# Reading a minibinder's interface with a bacterial RNase H domain protein

The starting design is a 93-residue minibinder that lays five strands against loops and helices of its target, a bacterial RNase H type-1 domain-containing protein. All structures and changes in binding described here come from computation, not experiment.

Target sequence, possibly one domain of the protein: MPPPKPVPPHHCSIHIDGSALPNPGPMSLGVLLQLPDGSRHTLSQNLHRSGCNNEAELRALMAALKLARDLGARSLTVRTDSQVLLEQLGPPTAKPARPIARLATLFEAARAQMQGFDELVLQWVPRHRNTEADALARMAHSAAALQP

Starting binder: QEELYSNSEEVFEDEDGLKVEAELYYNEKGEIVQMNFYVPPGSKMKEPKDWIKFFKKILKEKGIKPLKNGKITAELEDVDPETVARVTVEKVQ

In silico complex, binder last:
């Protein structure tokens, strides 16, 4: 896999991760969002619902897009270690991805959110270049396990 | 337990022609360590052993390599509104 292209200076830089632990099981997400001015914003959330990793990844994207919208961002580079997200939501290819029927309503909602931005680039990155978002998701899992 | 390296989405057919959506998870060597099967309405595969058999059939027919020397287990999980058959390949102790 080639390295991802650099984030344009005017883009909000976003890393997302979602996971079910166990998989399937309780879902959590992590988001690291950096505005062009260098300010950092994070989410570390237990979703209080069970599902599989692919659903958790999609919900992490949706949460990141809401955060970006709430912060007034209009141009985004979103990085994910989920090849499924890239295949379903990334640039069109000669061989279109088969829709995932069970998640179709969520994917349509995510696509609608994505269209609300002036520019949005979705990029794949390997897990070792997504460690901060992964840690945020793991923190949410750990926090939920400690709740009475 | 392992660090999952990559994943994919596939659709398989059971012997009755029902479409079974599946999440496939691979280690760094490209070996399958887990498949999550979304149980279609009306499926006759109601028990973990049915899904282990289905999993093994898929591996053979598609030439997919499981985690070497791994034990295959399955559990059915209710993930409202669906049932998921989680088939895992784990190293033997």
């Amino acid at each position: 896999m080639p390295p991802p292209k650099p984030v344009p200076p005017h883009h909000c830089s976003i890393h997302i991760d979602g996971s079910a632990l166990p998989n399937p099981g309780p879902m959590s997400l992590g988001v690291l969002l950096q505005l062009p001015d260098g300010s950092r914003h994070t989410l570390s959330q237990n979703l209080h619902r069970s599902g599989c990793n692919n659903e958790a990844e999609l919900r992490a994207l949706m949460a990141a897009l809401k955060l970006a919208r709430d912060l007034g961002a209009r141009s985004l580079t979103v990085r994910t270690d989920s090849q499924v997200l890239l295949e379903q939501l990334g640039p069109p290819t000669a061989k279109p991805a088969r829709p995932i029927a069970r998640l179709a309503t969520l994917f349509e909602a995510a696509r609608a959110q994505m269209q609300g931005f002036d520019e949005l680039v979705l990029q794949w990155v390997p897990r070792h270049r997504n460690t901060e978002a992964d840690a945020l998701a793991r923190m949410a899992h750990s926090a939920a396990a400690l709740q009475p | 337990q392992e660090e999952l390296y990559s994943n994919s989405e596939e659709v398989f057919e059971d012997e009755d022609g029902l479409k079974v959506e599946a999440e496939l998870y691979y280690n760094e060597k490209g070996e399958i360590v887990q498949m999550n099967f979304y149980v279609p309405p009306g499926s006759k595969m109601k028990e973990p052993k049915d899904w282990i058999k289905f999993f093994k059939k898929i591996l053979k027919e598609k030439g997919i390599k499981p985690l070497k020397n791994g034990k295959i287990t399955a559990e059915l999980e209710d993930v409202d509104p669906e049932t998921v058959a989680r088939v895992t390949v784990e190293k033997v102790q």

The binder's E9, E21 and E23 form salt bridges with target R102, while its N7, E9 and E23 hydrogen-bond to target N54. Binder Y25, Q34 and N36 hydrogen-bond to target N23, and binder E77, V79, V84 and R86 gather around target P24.

## The surface facing target C52 and R102

What does L4V+Y38F do to the starting design? The variant is predicted to bind far more tightly and becomes the best design so far, so both replacements carry forward. Binder V4 keeps the backbone hydrogen bond to target R127. F38 still rests against target C52 and R102 but lacks the hydroxyl that bonded to R102, and binder E23 stops packing against that arginine. These contacts do not explain the gain, and neither replacement can be credited alone.

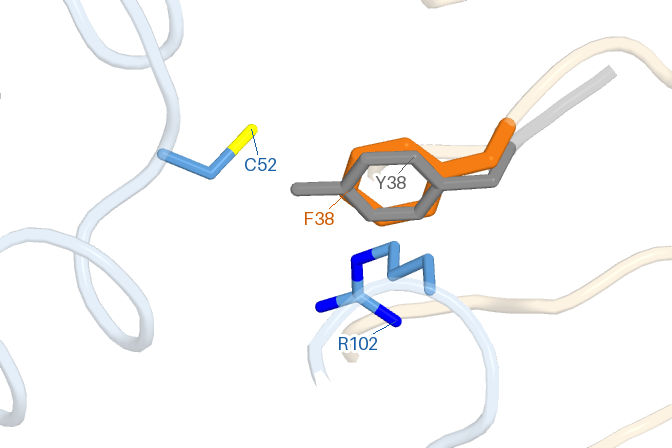
Y38F beside target C52 and R102, with the old side chain gray, the new one orange and target residues blue. These views use one predicted model apiece and draw its polar contacts as dashes; the discussion ignores those that don't recur across predictions.

How does E23M fare? Predicted binding is far weaker, and E23 stays. This second-strand glutamate packs against target C52 and N54, hydrogen-bonds to N54 and pairs with R102. Methionine offers neither the charge nor the oxygens, which may be why the variant cannot be placed reliably on the target.

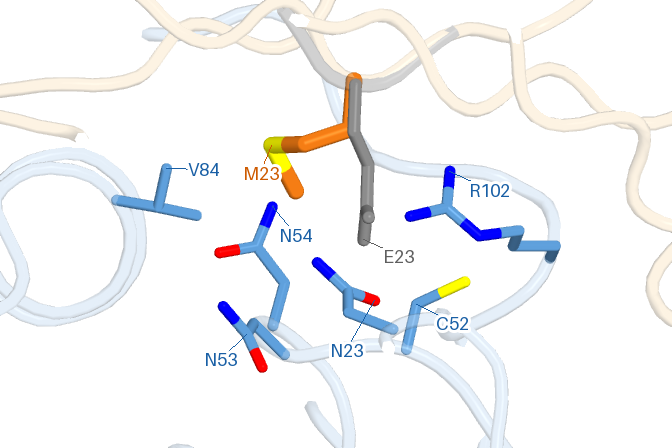
E23M laid onto the earlier pose, with target N23, C52, N53, N54, V84 and R102.

## Around target N23, P24 and R127

What follows from N7L+R86L? The pair is predicted to bind much more weakly, with no dependable placement, and is dropped. Leucine cannot reproduce the hydrogen bond from binder N7 to target N54, and it may fit target P24 differently than binder R86 does. Either change could be responsible.

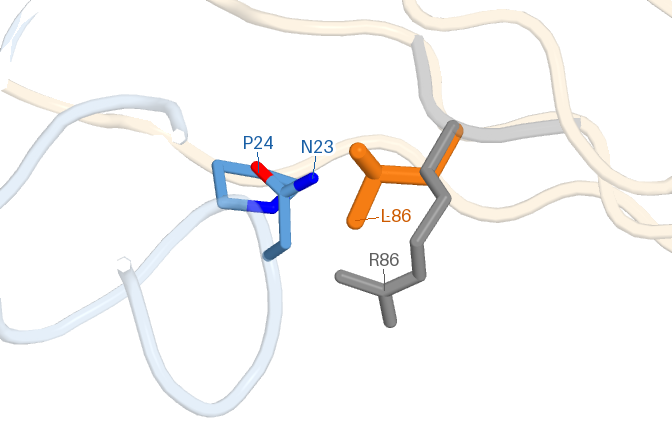
R86L overlaid on the earlier pose, near target N23 and P24.

And Q34L+R86I? Modelled binding falls sharply, so neither is kept. Binder Q34, on the third strand, hydrogen-bonds to the backbone of target N23, and R86 leans on neighboring target P24. The variant's position is uncertain. Like the previous trial, this one removes both an amide and R86, so their effects cannot be separated.

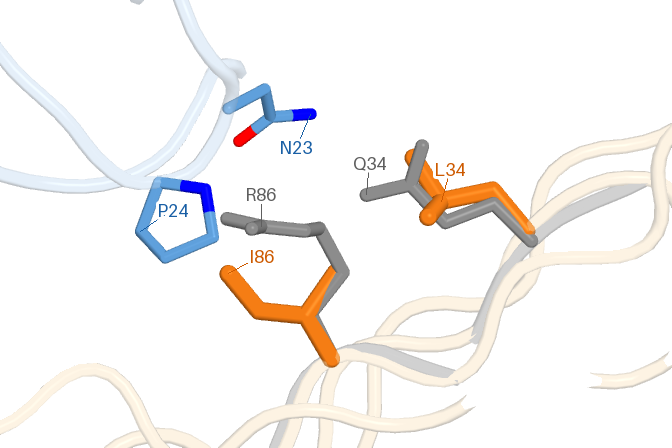
Q34L+R86I on the earlier pose, beside target N23 and P24.

What happens with Y5A, on the first strand? It is predicted to bind far more tightly, and joins L4V and Y38F in the best design so far. The tyrosine has no consistent target contact, and alanine only grazes target R127. Elsewhere, binder E23 gains a hydrogen bond to the backbone of target N54. Removing the bulky ring may let the strands settle better against the target.

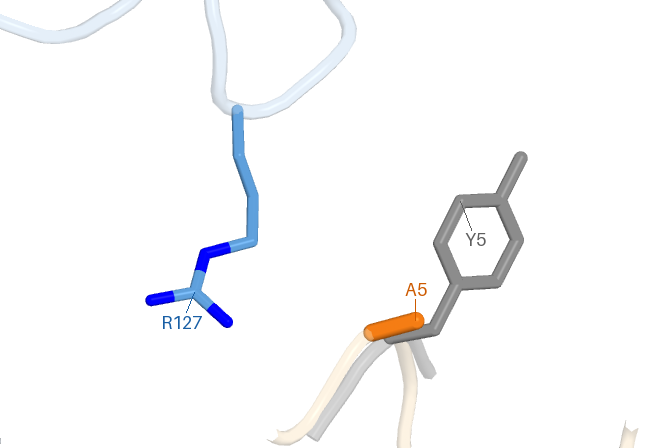
Y5A beside target R127.

## The middle strands

Where does Y25F+F38A lead? It leads to much weaker predicted binding and is discarded. Binder Y25 hydrogen-bonds to target N23 and lies against N53, while binder F38 covers target C52 and R102. The pair removes a hydroxyl from one site and a whole ring from the other. No trustworthy arrangement emerges, and either loss could matter.

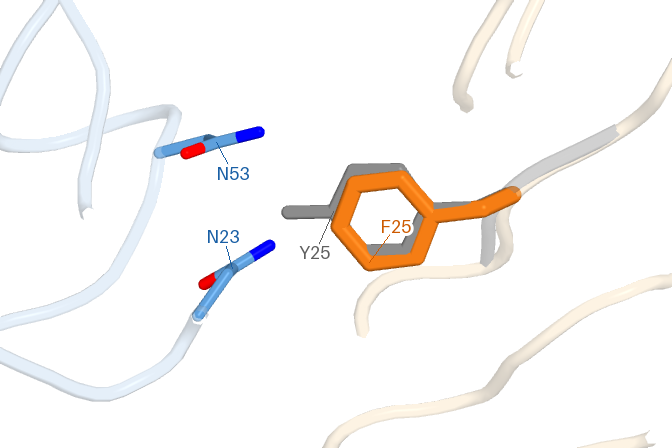
Y25F superimposed on the earlier pose, with target N23 and N53.

What is the effect of E21S? The design is predicted to bind far more weakly, so E21 remains. This glutamate packs against target A101 and R102, hydrogen-bonds to both backbones and forms a salt bridge with R102. Serine, which only brushes R102, seems too short for the job and lacks the charge. Binder E9 also loses its packing against target V84.

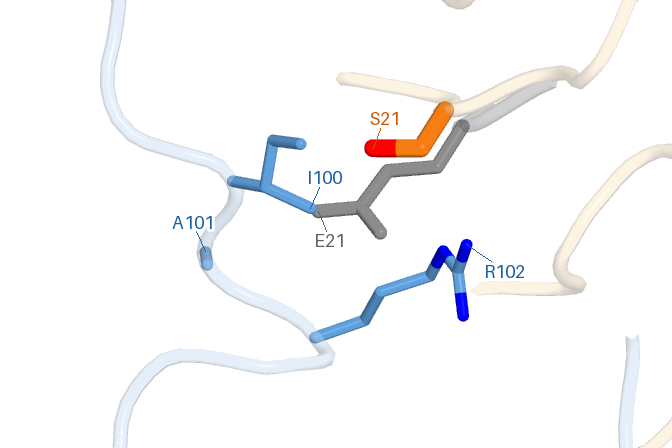
E21S with target I100, A101 and R102.

How does F38D compare? Binding is expected to be far weaker, and phenylalanine is retained. An acid near target R102 might suggest another salt bridge, yet the model finds no convincing fit. Aspartate probably gives up the ring's packing against target C52 and R102 while crowding negative charge near the binder's glutamates.

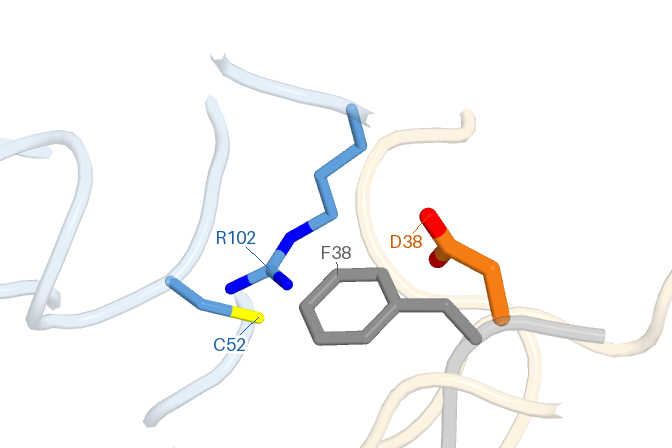
F38D laid onto the earlier pose, beside target C52 and R102.

What about E23M+F38Y? This combination is predicted to bind much more weakly, has no clear placement and is set aside. Tyrosine at binder position 38 hydrogen-bonds to target R102 in the starting design, but restoring it apparently cannot make up for E23's bonds to target N54 and R102.

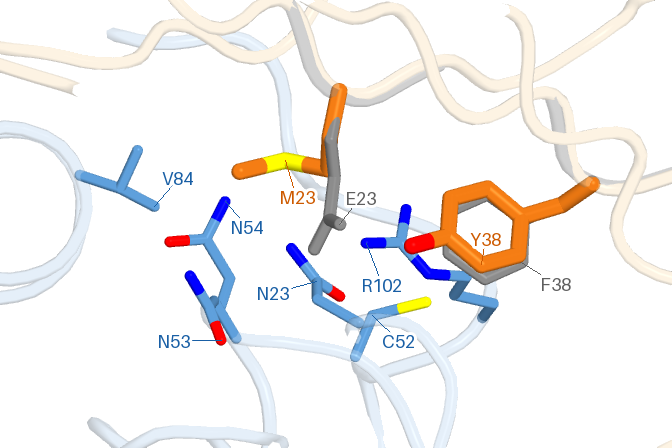
E23M+F38Y on the earlier pose, with target N23, C52, N53, N54, V84 and R102.

## The patches at target N54 and P24

What does N7T+V79L bring? The variant is predicted to bind more weakly and is not adopted. Binder T7 merely skims target N54, Q83 and V84, without N7's hydrogen bond. Binder L79 keeps the contact with target P24 but trades S50 for G51. Binder E21 and E23 also lose their bonds to the backbones of target A101 and N54, respectively, suggesting a shift in how the binder sits.

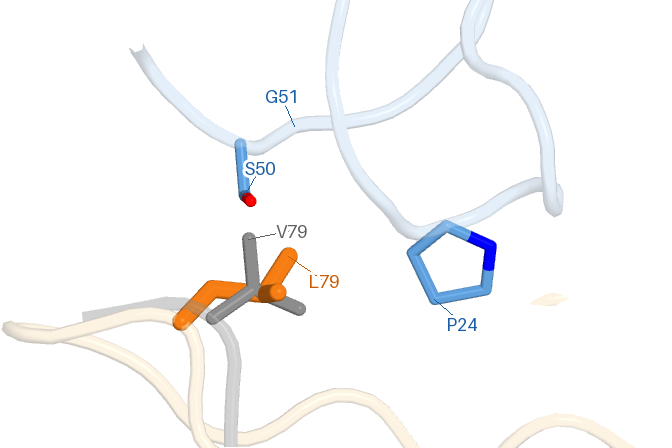
V79L with target P24, S50 and G51.

How does the design respond to S8T+E23Q? Computed binding weakens greatly, the binding geometry is unresolved, and the pair is dropped. Binder S8 makes only glancing contact with target V84, whereas E23 engages target C52, N54 and R102. Glutamine can hydrogen-bond but cannot form a salt bridge, so the lost charge is a plausible cause, though S8T may contribute.

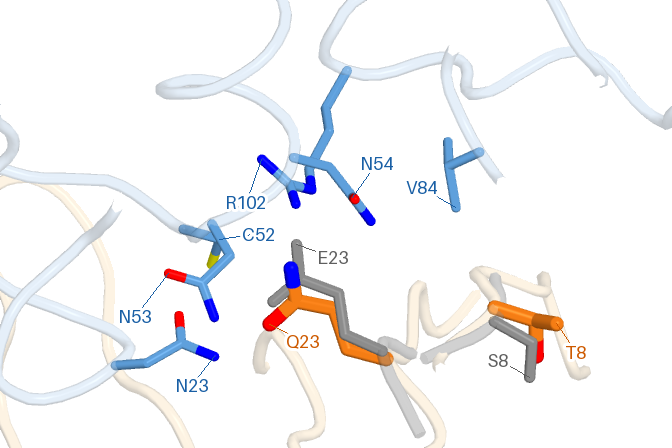
S8T+E23Q with target N23, C52, N53, N54, V84 and R102.

What comes of E82H+V84Y, both on the binder's fifth strand? Weaker binding is predicted, and neither carries forward. Histidine loses E82's faint contact with target R102. Tyrosine meets target P24 and C52 as valine does, but binder E77 no longer packs against P24. The larger ring may crowd this patch, although the trial does not isolate it.

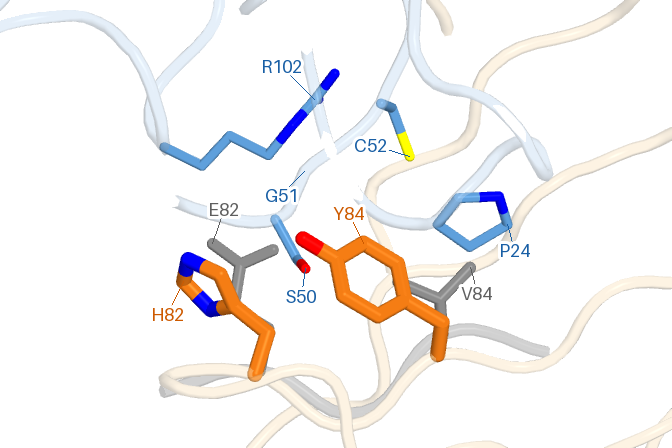
E82H+V84Y near target P24, S50, G51, C52 and R102.

How does E23M behave on its own now that A5 is present? Again it is predicted to bind far more weakly, with no reliable placement, and E23 stays. Here the glutamate also bonds to the backbone of target N54. Results with both methionine and glutamine are consistent with a need for a carboxylate between target N54 and R102.

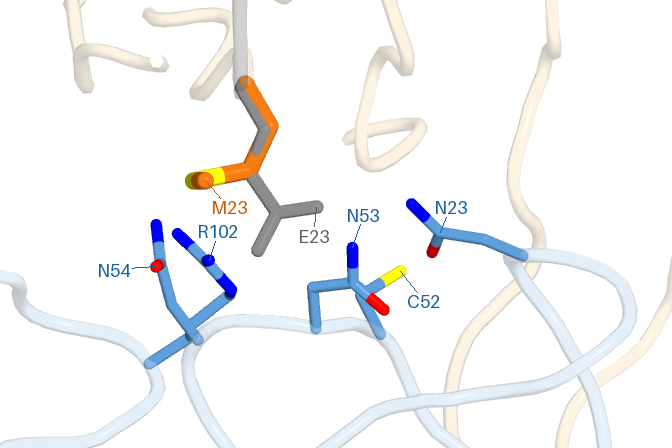
E23M overlaid on the earlier pose, with target N23, C52, N53, N54 and R102.

What does E9V+Y25E do? Predicted binding drops steeply, and the pair is discarded. Binder V9 preserves E9's packing against target V84 and I100 but loses the hydrogen bond to N54 and the salt bridge with R102. Binder E25 hydrogen-bonds to target N23 and N53, without tyrosine's packing. Binder E21 also stops packing against target A101, and E23 loses its bond to the backbone of target N54. The new bond to target N53 seems insufficient to offset these losses.

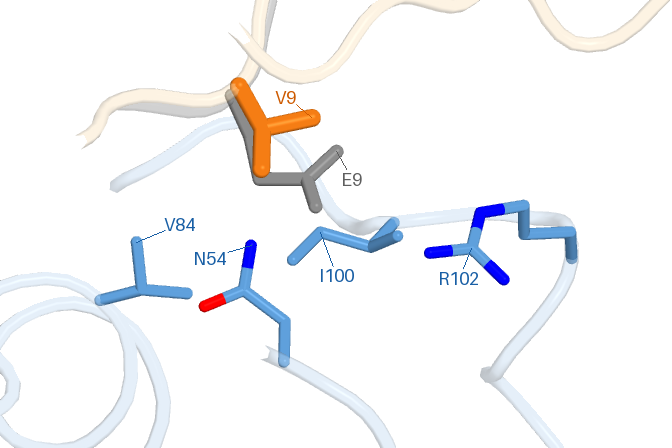
E9V beside target N54, V84, I100 and R102.

And F38M+E77M? The variant is predicted to bind much more weakly and is not kept. Flexible methionines replace the ring against target C52 and R102 and the glutamate against target P24. They may fit those surfaces less well, but with the complex poorly defined, the cause remains open.

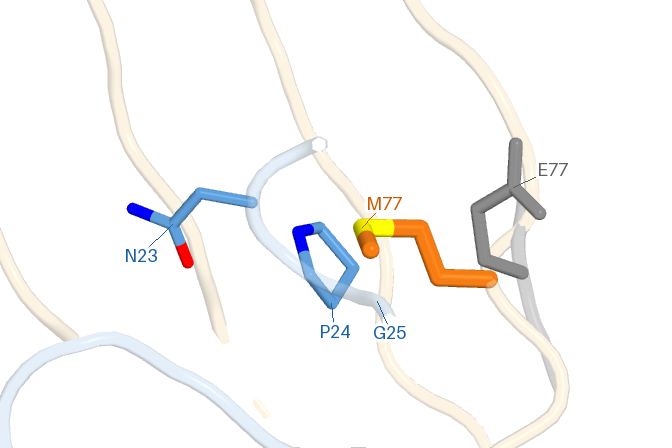
E77M on the earlier pose, near target N23, P24 and G25.

What happens when E9R reverses a first-strand charge? Far weaker binding is predicted, with no settled position on the target, so E9 is retained. The glutamate bonds to target N54 and R102 and lies against target V84 and I100. Arginine would probably repel R102, and its extra length may be hard to accommodate.

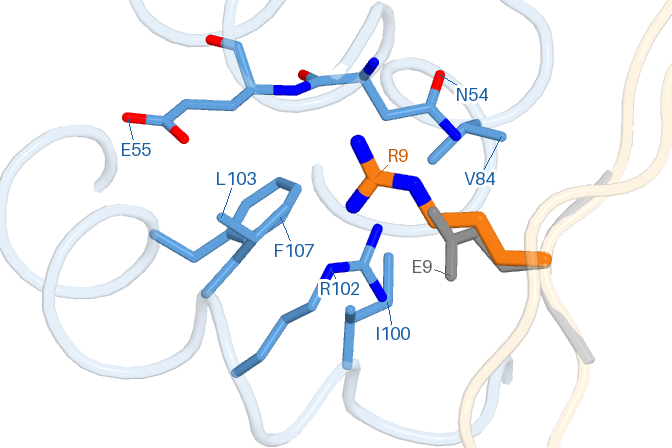
E9R laid onto the earlier pose, with target N54, E55, V84, I100, R102, L103 and F107.

## The whole interface

The best design overall carries L4V+Y5A+Y38F and is predicted to bind far more tightly than the start, with a confidently modelled interface.

Its sequence: QEEVASNSEEVFEDEDGLKVEAELYYNEKGEIVQMNFFVPPGSKMKEPKDWIKFFKKILKEKGIKPLKNGKITAELEDVDPETVARVTVEKVQ

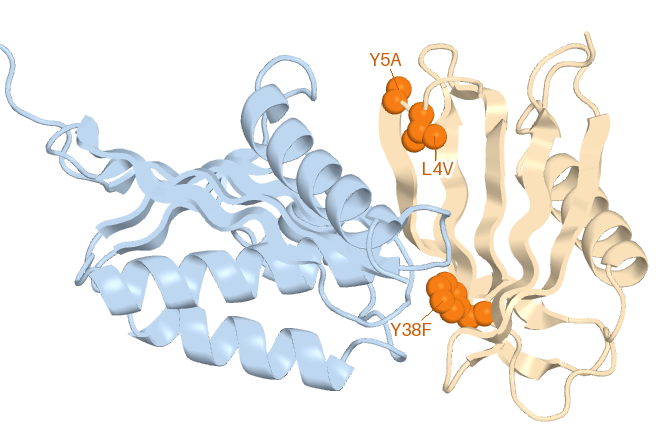
The final complex, with the target pale blue, the binder pale orange and side chains that differ from the start as orange spheres.

The predictions favor glutamates at binder positions 9, 21 and 23, where they pair with target R102 and hydrogen-bond to target N54 or the backbone of A101 and R102. They also favor an aromatic ring at position 38 against target C52 and R102, phenylalanine in the best design, and small alanine over tyrosine at position 5. Single replacements support each of these choices.

Evidence elsewhere comes from paired replacements and is less direct. It favors keeping binder N7 to hydrogen-bond with target N54, binder Y25 and Q34 to do the same with target N23, and binder E77, V79, V84 and R86 around target P24. Binder N36 and V11 also touch the target but are untested.

The predictions argue against neutralizing or reversing the three glutamates, putting an acid at position 38 and, more tentatively, enlarging the valines beside target P24 or exchanging hydrogen-bonding side chains for hydrophobic ones.